Designing an antibody Fv against an Enterococcus DUF1643 protein

Our target is a DUF1643 domain-containing protein from Enterococcus. The site we are looking at is built from helices and loops, where exposed hydrophobic side chains lie among charged and polar ones.

Here is the target sequence: MIEKKLEIVKTEIWRDSETRTHRYVFRREWESAKKDEKTGPLAVVITIRPSDIEPFTTDLTLFLIEQNIRKLGNYSGFLAVNLFSSTELTTASSYASKGTDENTMETLSTALSQKGVKTIIFAVGSVINSNTTAIEQTKTIYNLLNAKQKKMTKVLTDPNTGSWSHPLNPTCRKSWKLADIDPQLFEQLLPE

And here is the starting Fv: VH: EVQLVESGAEVKKPGSSVKVSCMASGGSVSDNLTSWVRQAPGQGLEWMGGIIEKSPIENYAQKFQGRVTITADASTSTVYMELSSLRSEDTAVYYCARDGNFRSSDFYNLALAVWGQGTTVTVSS VL: QSALTQPASLSGSPGQSITISCSGSSSDFGNFFEISWYQQHPGKAPKLIIYDDSKRPSGVSDRLSGSKSGTTASLTISGLQAEDEADYYCSSLSHDTYYVFGGGTKLTVL

The predicted pose of the binder on its target:
Amino acid sequence: MIEKKLEIVKTEIWRDSETRTHRYVFRREWESAKKDEKTGPLAVVITIRPSDIEPFTTDLTLFLIEQNIRKLGNYSGFLAVNLFSSTELTTASSYASKGTDENTMETLSTALSQKGVKTIIFAVGSVINSNTTAIEQTKTIYNLLNAKQKKMTKVLTDPNTGSWSHPLNPTCRKSWKLADIDPQLFEQLLPE
Amino acid sequence: EVQLVESGAEVKKPGSSVKVSCMASGGSVSDNLTSWVRQAPGQGLEWMGGIIEKSPIENYAQKFQGRVTITADASTSTVYMELSSLRSEDTAVYYCARDGNFRSSDFYNLALAVWGQGTTVTVSS
Amino acid sequence: QSALTQPASLSGSPGQSITISCSGSSSDFGNFFEISWYQQHPGKAPKLIIYDDSKRPSGVSDRLSGSKSGTTASLTISGLQAEDEADYYCSSLSHDTYYVFGGGTKLTVL
């Protein structure tokens, strides 16, 4: 016996139009079976930076995000966004000088407010423990959230240690464990 | 169809350092976990450490902590391993290895699907 | 020390089946991820032959099969041939090191 299934997937990207060196959002939705259903529920997933790849293709990070959002089973799509929007970063030392442009924060705020968003997942990994620029950017994004959005926040964690993790982290590639964000943790991140 | 090409063989004196390179050709792979695995003559495989440039994650086996440094240059698709304070026991073949191509679901599970040819490092006076 | 234990050597005759075991201690094994297996011929780099406990990469013979039960993984090679003579390593991902290799098994085909 052979089973055939059909799925329609919509992909949308947001990038700067002039140089195409910043990608702000990668949005992907799998179509609902019911024609009356509205968009959602969607997850916003915040990682560190995009790859320099063709606009509608996926890298390993985006592949792992999609697979794991599908495995959670509560979503009809996701928006992948980043601490830093530049596709030209090759080391962490350039985050401060080259990581963002004039559109980065506006597009982040717009993505977080998209209709159907029900969960906001911080998946920024261990850089939160060691990189001052990434810590400041993470705090800035969290402080943009209104009270409703803060109630939607989760963090991707390492299943063995509970530490903040990233989709590429080996322990997170096949399954995700999400935890609530401890508000006191943000107060204990970098002084200033 | 990614290939890993390592730098050539090295002969070193005790107390010195060696830096081996591993270049990925046939695509951009900054998302991949690149590992260094060594094999002393007649011995088994020994994982030394690995790096995921994009995340970034660096992790080292406890045995090598403090002596090994793994770095990456995403603009040239090259990963480096530097081992310091060399001893005769560090004589080995040094392999770089990478998890597989994510476009094949067979390899996204972090098995070391792609291996370099190996770099022989000989430490002798 | 390796957290994964393999027999140091095994031998078999052409046409036989052989099984190579890979065991973890109960204190270490509960949080190990899926097992992979590597084949290494003399003078060559290792080659991935089994991943995710039992899956074969493209181009790997169906004479090689993997399984895992509890804290023991097994690689079975059926219909032994001369080219199966090699060293075999199991490996798993661990939280602390990303990869742990077993000590290796030298397979001789007599």
């Amino acid at each position: 016996m052979i089973e055939k299934k059909l799925e329609i997937v919509k992909t949308e990207i947001w990038r700067d139009s002039e140089t195409r060196t910043h990608r702000y959002v990668f949005r992907r939705e799998w179509e609902s079976a019911k024609k009356d259903e509205k968009t959602g529920p969607l997850a916003v997933v915040i990682t560190i930076r995009p790859s320099d790849i063709e606009p509608f293709t996926t890298d390993l990070t985006l592949f792992l995000i999609e697979q794991n959002i599908r495995k959670l089973g509560n979503y009809s799509g996701f928006l992948a966004v980043n601490l830093f929007s530049s596709t030209e970063l090759t080391t962490a030392s350039s985050y401060a000088s080259k990581g963002t442009d004039e559109n980065t924060m506006e597009t982040l705020s717009t993505a977080l407010s998209q209709k159907g968003v029900k969960t906001i997942i911080f998946a920024v990994g261990s850089v939160i423990n060691s990189n001052t620029t990434a810590i400041e950017q993470t705090k800035t994004i969290y402080n943009l959230l209104n009270a409703k959005q803060k109630k939607m926040t989760k963090v991707l964690t390492d299943p063995n240690t509970g530490s903040w993790s990233h989709p590429l982290n080996p322990t997170c590639r096949k399954s995700w464990k999400l935890a609530d964000i401890d508000p006191q943790l943000f107060e204990q991140l970098l002084p200033e | 169809e990614v290939q890993l090409v390592e730098s050539g063989a090295e002969v070193k004196k005790p107390g010195s350092s060696v830096k081996v390179s591993c270049m990925a050709s046939g695509g951009s792979v900054s998302d991949n976990l690149t590992s260094w695995v060594r094999q002393a003559p007649g011995q088994g495989l020994e994982w030394m450490g690995g790096i995921i440039e994009k995340s970034p994650i660096e992790n080292y086996a406890q045995k090598f902590q403090g002596r090994v440094t793994i770095t990456a240059d995403a603009s040239t698709s090259t990963v480096y391993m530097e081992l310091s304070s060399l001893r005769s026991e560090d004589t080995a073949v040094y392999y770089c290895a990478r998890d597989g191509n994510f476009r094949s679901s067979d390899f996204y599970n972090l098995a070391l699907a792609v291996w370099g040819q190996g770099t022989t490092v000989t430490v002798s006076s | 020390q390796s957290a994964l234990t393999q027999p140091a050597s095994l031998s078999g005759s052409p046409g036989q089946s052989i099984t190579i075991s890979c065991s973890g201690s109960s204190s270490d094994f509960g949080n190990f991820f899926e097992i992979s297996w590597y084949q290494q011929h003399p003078g060559k780099a290792p080659k991935l032959i089994i991943y995710d406990d039992s899956k074969r990469p493209s181009g790997v013979s169906d004479r090689l099969s993997g399984s895992k039960s509890g804290t023991t993984a097994s690689l079975t090679i059926s219909g032994l041939q001369a080219e199966d003579e090699a060293d075999y390593y199991c490996s798993s991902l661990s939280h602390d090191t990303y990869y742990v290799f077993g000590g290796g098994t030298k397979l001789t085909v007599l």

Binder residues always carry HC or LC, for heavy or light chain, and residues without that label belong to the target. Numbering is sequential along each chain, with no antibody scheme. All structures here are models, and every effect on binding is a computed estimate that no experiment has checked. Each design applies its swaps to the best one so far, the incumbent.

1. We begin with D to S at position 99 in HC CDR3, plus Y to H at position 98 in LC CDR3. The aspartate forms a salt bridge with R173, and the tyrosine rests on P170. The pair is computed to be strongly unfavorable. The model cannot place this Fv reliably, so we have no new contacts to read. Losing a charge pair and changing a packing ring may both matter, but we cannot separate them.

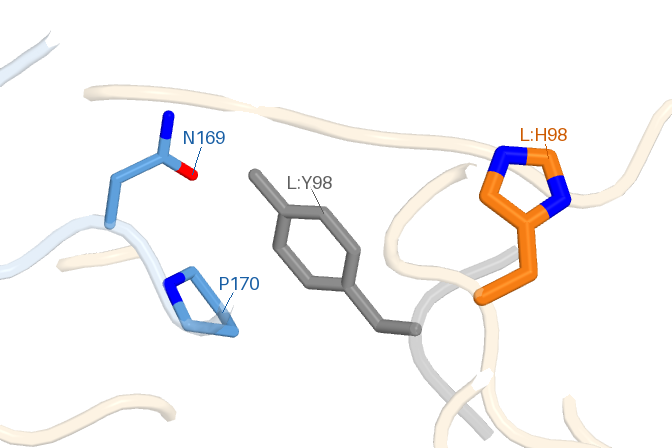
Y to H at LC position 98, overlaid on the earlier pose near N169 and P170, with the old side chain gray, the new one orange and target residues blue. Only one of the repeated predictions is pictured each time, with dashes for its possible hydrogen bonds; the description keeps to bonds found in a majority of the models.

2. Now take P to D at position 56 in HC CDR2, with D to E at HC position 99. The proline only grazes I48, S126 and V127, while the aspartate pairs with R173. This design is superior by the score and becomes the incumbent. HC D56 packs against V127, and HC E99 keeps the salt bridge. HC F107 also gains L60, as HC Y108 leaves L64. Closer packing or a longer reach to the arginine could explain the gain.

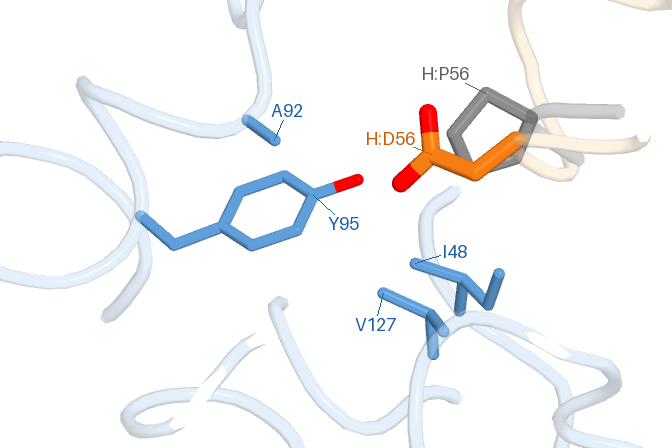
P to D at HC position 56, with I48, A92, Y95 and V127.

3. Next come D to N at position 31 in HC CDR1 and N to L at position 109 in HC CDR3. The aspartate touches L60 and L168, close to the like charge of D59, and the asparagine hydrogen-bonds to R173. We expect a much weaker binder, so the incumbent stays. The pose shifts: HC N31 bonds to the backbone of N143, L144 and L145, and HC L109 meets A147 and K151. That displacement suggests the pair suits the original site poorly.

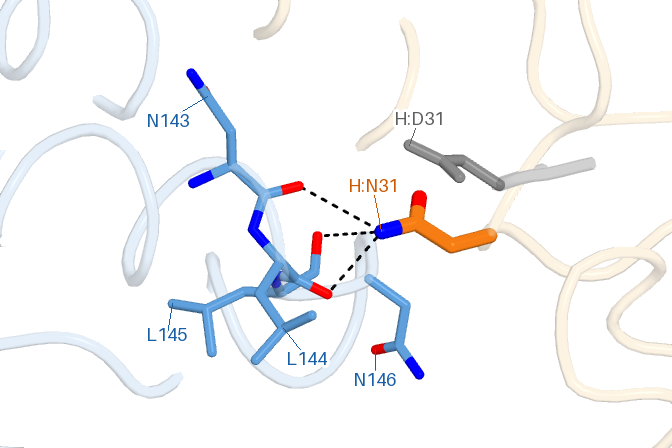
D to N at HC position 31, with the old binder overlaid on the new pose near N143, L144, L145 and N146.

4. Consider S to A at position 55 in HC CDR2, where the serine lies against H166 and L168. The swap is computed to be favorable, and we carry it forward. Alanine touches the same residues. The hydroxyl had no hydrogen bond to the target, so removing it probably spares the cost of burying a polar group.

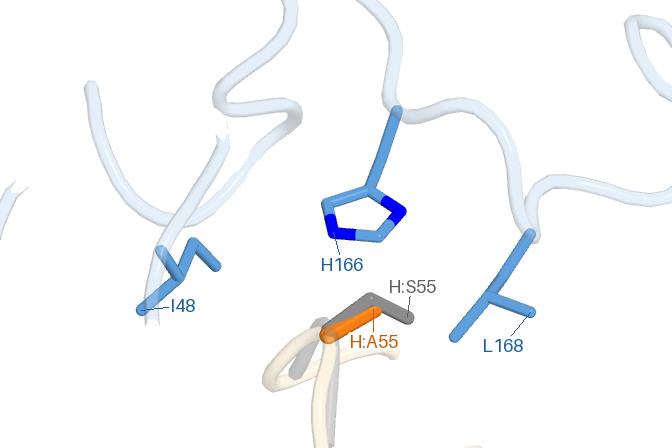
S to A at HC position 55, with I48, H166 and L168.

5. In HC CDR3, we try N to V at position 109 and L to V at position 110. The asparagine bonds to R173, and the leucine sits against P170 and R173. By the score, this design is inferior and is dropped. HC V109 hardly reaches R173, and HC V110 retains only P170. HC Y108 picks up R173, but HC F102 loses D59, L60 and F63. Adjacent valines, branched close to the backbone, may reshape the loop.

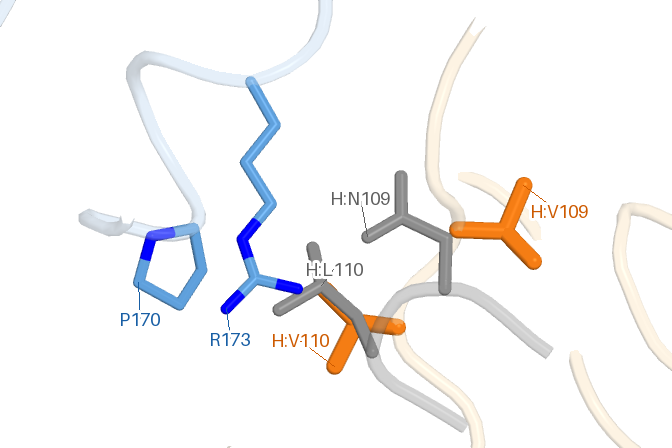
N to V at HC position 109 and L to V at HC position 110, with P170 and R173.

6. What about D to N at HC position 56? In the incumbent, this aspartate hydrogen-bonds to Y95 and touches V127. The design is about level by the score, so the aspartate stays. Asparagine keeps V127 and bonds to S126 instead, while HC S75 loses T90. One polar partner seems to substitute for another, suggesting that the charge is dispensable.

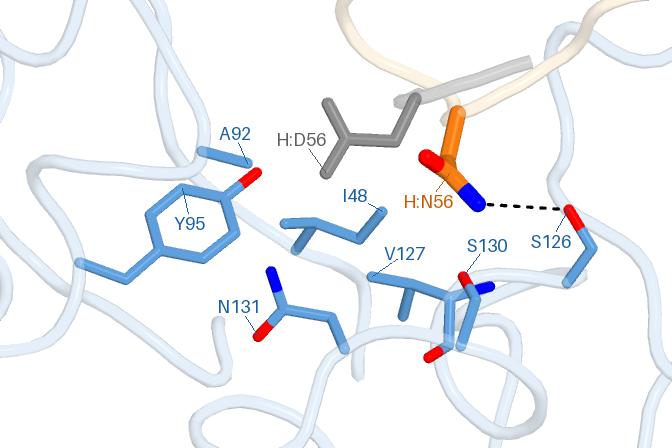
D to N at HC position 56, with neighbors including Y95, S126 and V127.

7. Here we pair F to S at position 102 with L to D at position 110, both in HC CDR3. The phenylalanine covers D59, L60 and F63, and the leucine contacts P170 and R173. The result is computed to be highly unfavorable, and we discard it. HC S102 has no stable contact, and HC D110 merely brushes R173 and K174. HC Y108 moves onto L60, F63 and L64, and HC N109 loses its bond to R173. Stripping out hydrophobic packing is the likely cost, and the new acid gains no salt bridge in return.

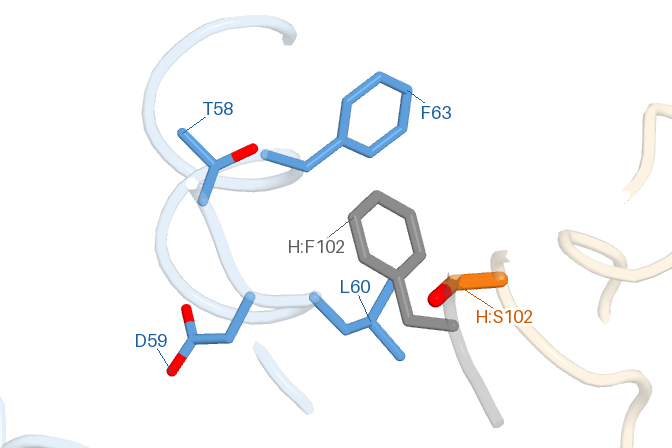
F to S at HC position 102, with T58, D59, L60 and F63.

8. Our next swaps are D to E at HC position 31 and L to T at HC position 110. At this stage the aspartate simply sits near D59, while the leucine still contacts P170 and R173. This design is expected to be a stronger binder and takes over as the incumbent. HC E31 packs against D59, L60 and L168, and hydrogen-bonds to the backbone of L60 and T61 and to the T61 side chain. HC T110 keeps the leucine's partners. HC F107 gains F63 and HC Y108 gains R173 and K174, though HC N109 loses its bond to R173. Glutamate's extra reach plausibly outweighs the continuing repulsion from D59, but either swap could contribute.

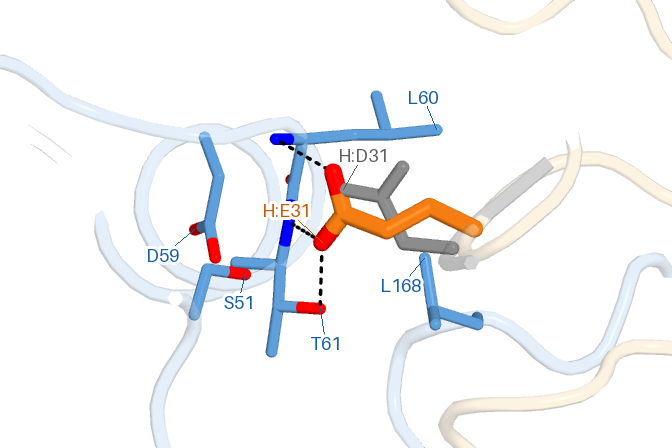
D to E at HC position 31, with S51, D59, L60, T61 and L168.

9. We turn to F to G at position 107 in HC CDR3, where the ring lies on F63 and Q67. The swap is computed to be roughly neutral, and the incumbent stands. Glycine makes a backbone hydrogen bond to R173, while HC I57 loses N169. A more flexible backbone may recover what the ring supplied.

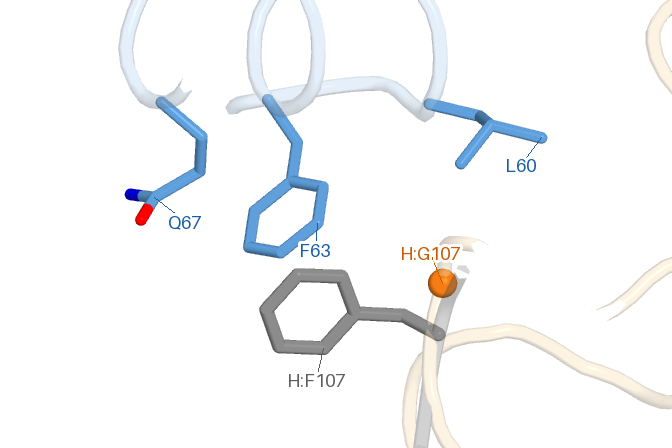
F to G at HC position 107, with L60, F63 and Q67.

10. This design combines I to L at position 52 in HC CDR2 with F to N at HC position 107. The isoleucine touches L168, and the phenylalanine touches F63 and Q67. A weaker binder is expected, so neither swap is kept. HC L52 still meets L168, but HC N107 finds no lasting partner, and HC E53 loses its salt bridge to R49. Since glycine is tolerated at HC position 107, the missing ring alone seems an incomplete explanation. Its loss may go uncompensated here, or leucine may disturb HC CDR2.

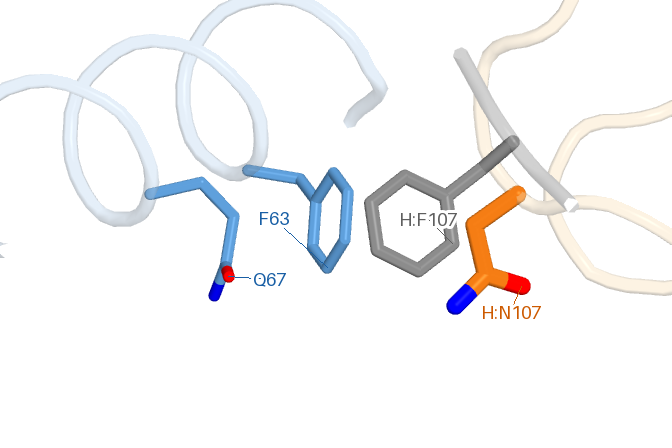
F to N at HC position 107, with F63 and Q67.

11. Now consider E to L at HC position 31. The glutamate bonds to L60 and T61 and packs against L60, L168 and the like-charged D59. This design is far inferior by the score and is set aside. Leucine touches only D59. HC K54 also loses its salt bridge to D59 and its bonds to S51 and T61, and sits near the positive R49. Apparently this polar network is worth much more than relief from the repulsion between the acids.

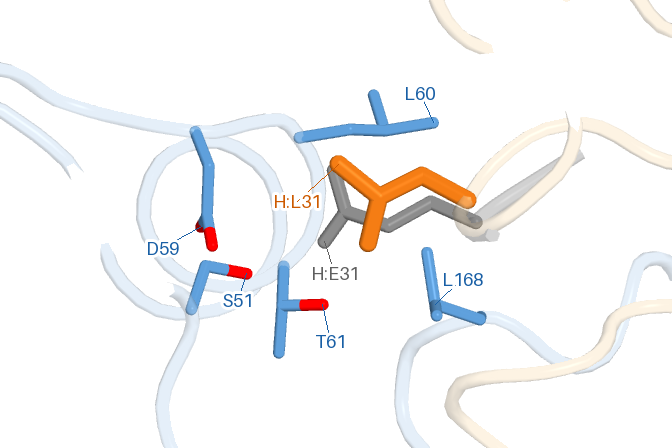
E to L at HC position 31, with S51, D59, L60, T61 and L168.

12. We next make F to R at HC position 107 and F to R at position 33 in LC CDR1. The first ring contacts F63 and Q67, and the second contacts T171. Binding is expected to be about the same, and we keep the incumbent. HC R107 holds on to F63, while LC R33 just skims N160. LC CDR3 loses contacts with D158, N160 and T161, but LC Y98 gains P170. These changes may roughly cancel, although the contacts do not clearly explain the tie.

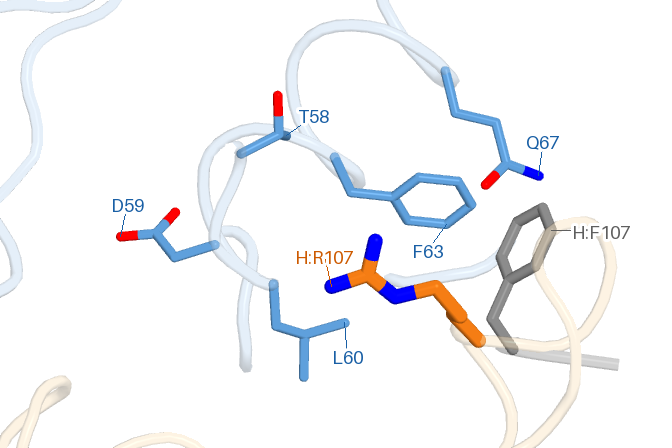
F to R at HC position 107, with neighbors including L60, F63 and Q67.

13. Take E to R at HC position 31, together with F to Y at LC position 33. The glutamate bonds to L60 and T61 beside D59, and the phenylalanine rests on T171. The combination is computed to be very unfavorable and goes no further. HC R31 bonds to S51 and touches D59 without forming a salt bridge, while LC Y33 keeps T171. HC K54 loses its bond to T61, and LC D52 its salt bridge to K174. Given the leucine result, losing the glutamate's hydrogen bonds is a likely cause, though this design does not isolate it.

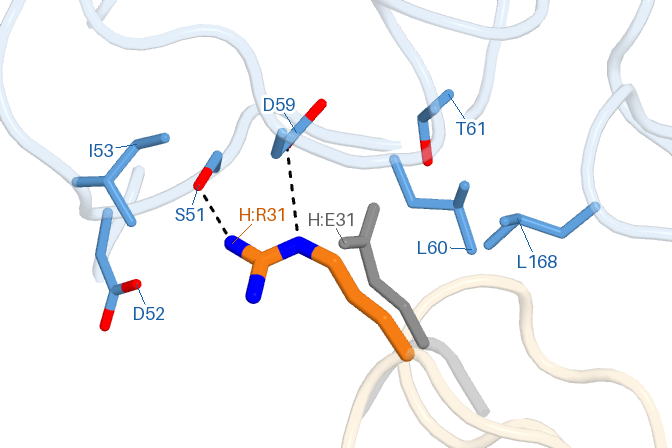
E to R at HC position 31, with neighbors including S51, D59, L60 and T61.

14. Here the swap is Y to W at position 108 in HC CDR3. The tyrosine lies against L64, R173 and K174 and hydrogen-bonds to K71. By the score there is little difference, so tyrosine stays. Tryptophan keeps R173 and K174 and adds Q67, but gives up L64 and K71. Either ring seems able to pack along the long basic side chains.

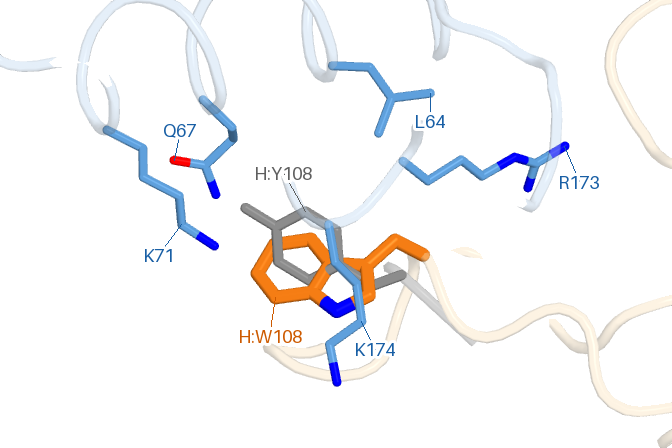
Y to W at HC position 108, with L64, Q67, K71, R173 and K174.

15. Now we combine S to E at position 30 in HC CDR1 with T to S at position 97 in LC CDR3. The serine scarcely reaches R49, and the threonine sits on P170. The computed effect is about neutral, leaving the incumbent in place. HC E30 forms a salt bridge with R49 and bonds to S51, and LC S97 keeps P170. However, HC E53 loses its own bridge to R49, and HC D56 its packing on Y95. The arginine appears simply to change partners.

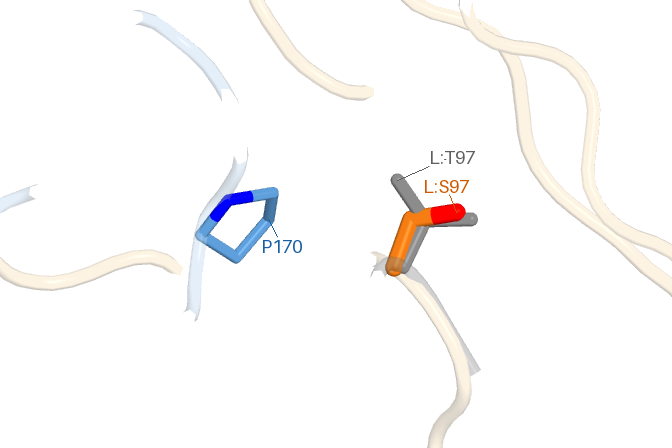
T to S at LC position 97, with P170.

The best design overall is design 8, which is expected to be a much stronger binder than the start and has a confidently modeled interface. Its swaps are all in HC: D to E at position 31, S to A at position 55, P to D at position 56, D to E at position 99 and L to T at position 110.

Here is its sequence: VH: EVQLVESGAEVKKPGSSVKVSCMASGGSVSENLTSWVRQAPGQGLEWMGGIIEKADIENYAQKFQGRVTITADASTSTVYMELSSLRSEDTAVYYCAREGNFRSSDFYNTALAVWGQGTTVTVSS VL: QSALTQPASLSGSPGQSITISCSGSSSDFGNFFEISWYQQHPGKAPKLIIYDDSKRPSGVSDRLSGSKSGTTASLTISGLQAEDEADYYCSSLSHDTYYVFGGGTKLTVL

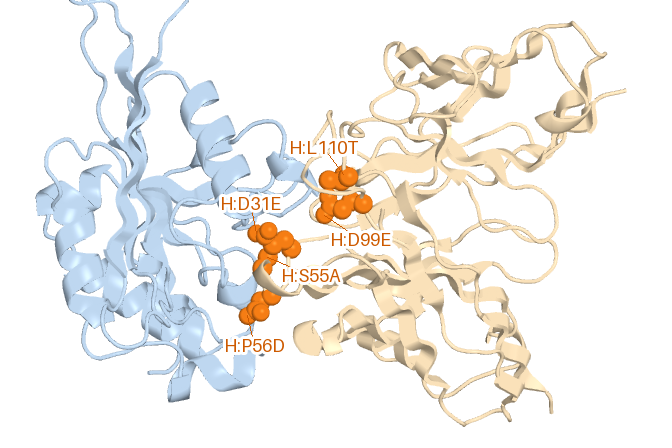
The whole final complex, with the target pale blue, the binder pale orange and side chains that differ from the start as orange spheres.

So what does this target want? The predictions favor glutamate at HC position 31, reaching the backbone of L60 and T61, alongside HC K54 paired with D59. They favor a small nonpolar side chain at HC position 55, against H166 and L168. The best model meets the target's positive charges with acids: HC E99 for R173, HC E53 for R49, and LC E34 and LC D52 for K174. It also has a side chain spanning P170 and R173 at HC position 110, as threonine or leucine can. There is more freedom at HC position 56, which takes aspartate or asparagine, at HC position 108, which takes tyrosine or tryptophan, and at HC position 107, which can do without its ring.

The predictions argue against leucine at HC position 31. With less certainty, because those swaps came in pairs, they also discourage arginine or asparagine there, removing the acid at HC position 99, aliphatic side chains at HC position 109, and valine or aspartate at HC position 110. A second acid aimed at R49 brings no apparent gain in the models when it only displaces the first.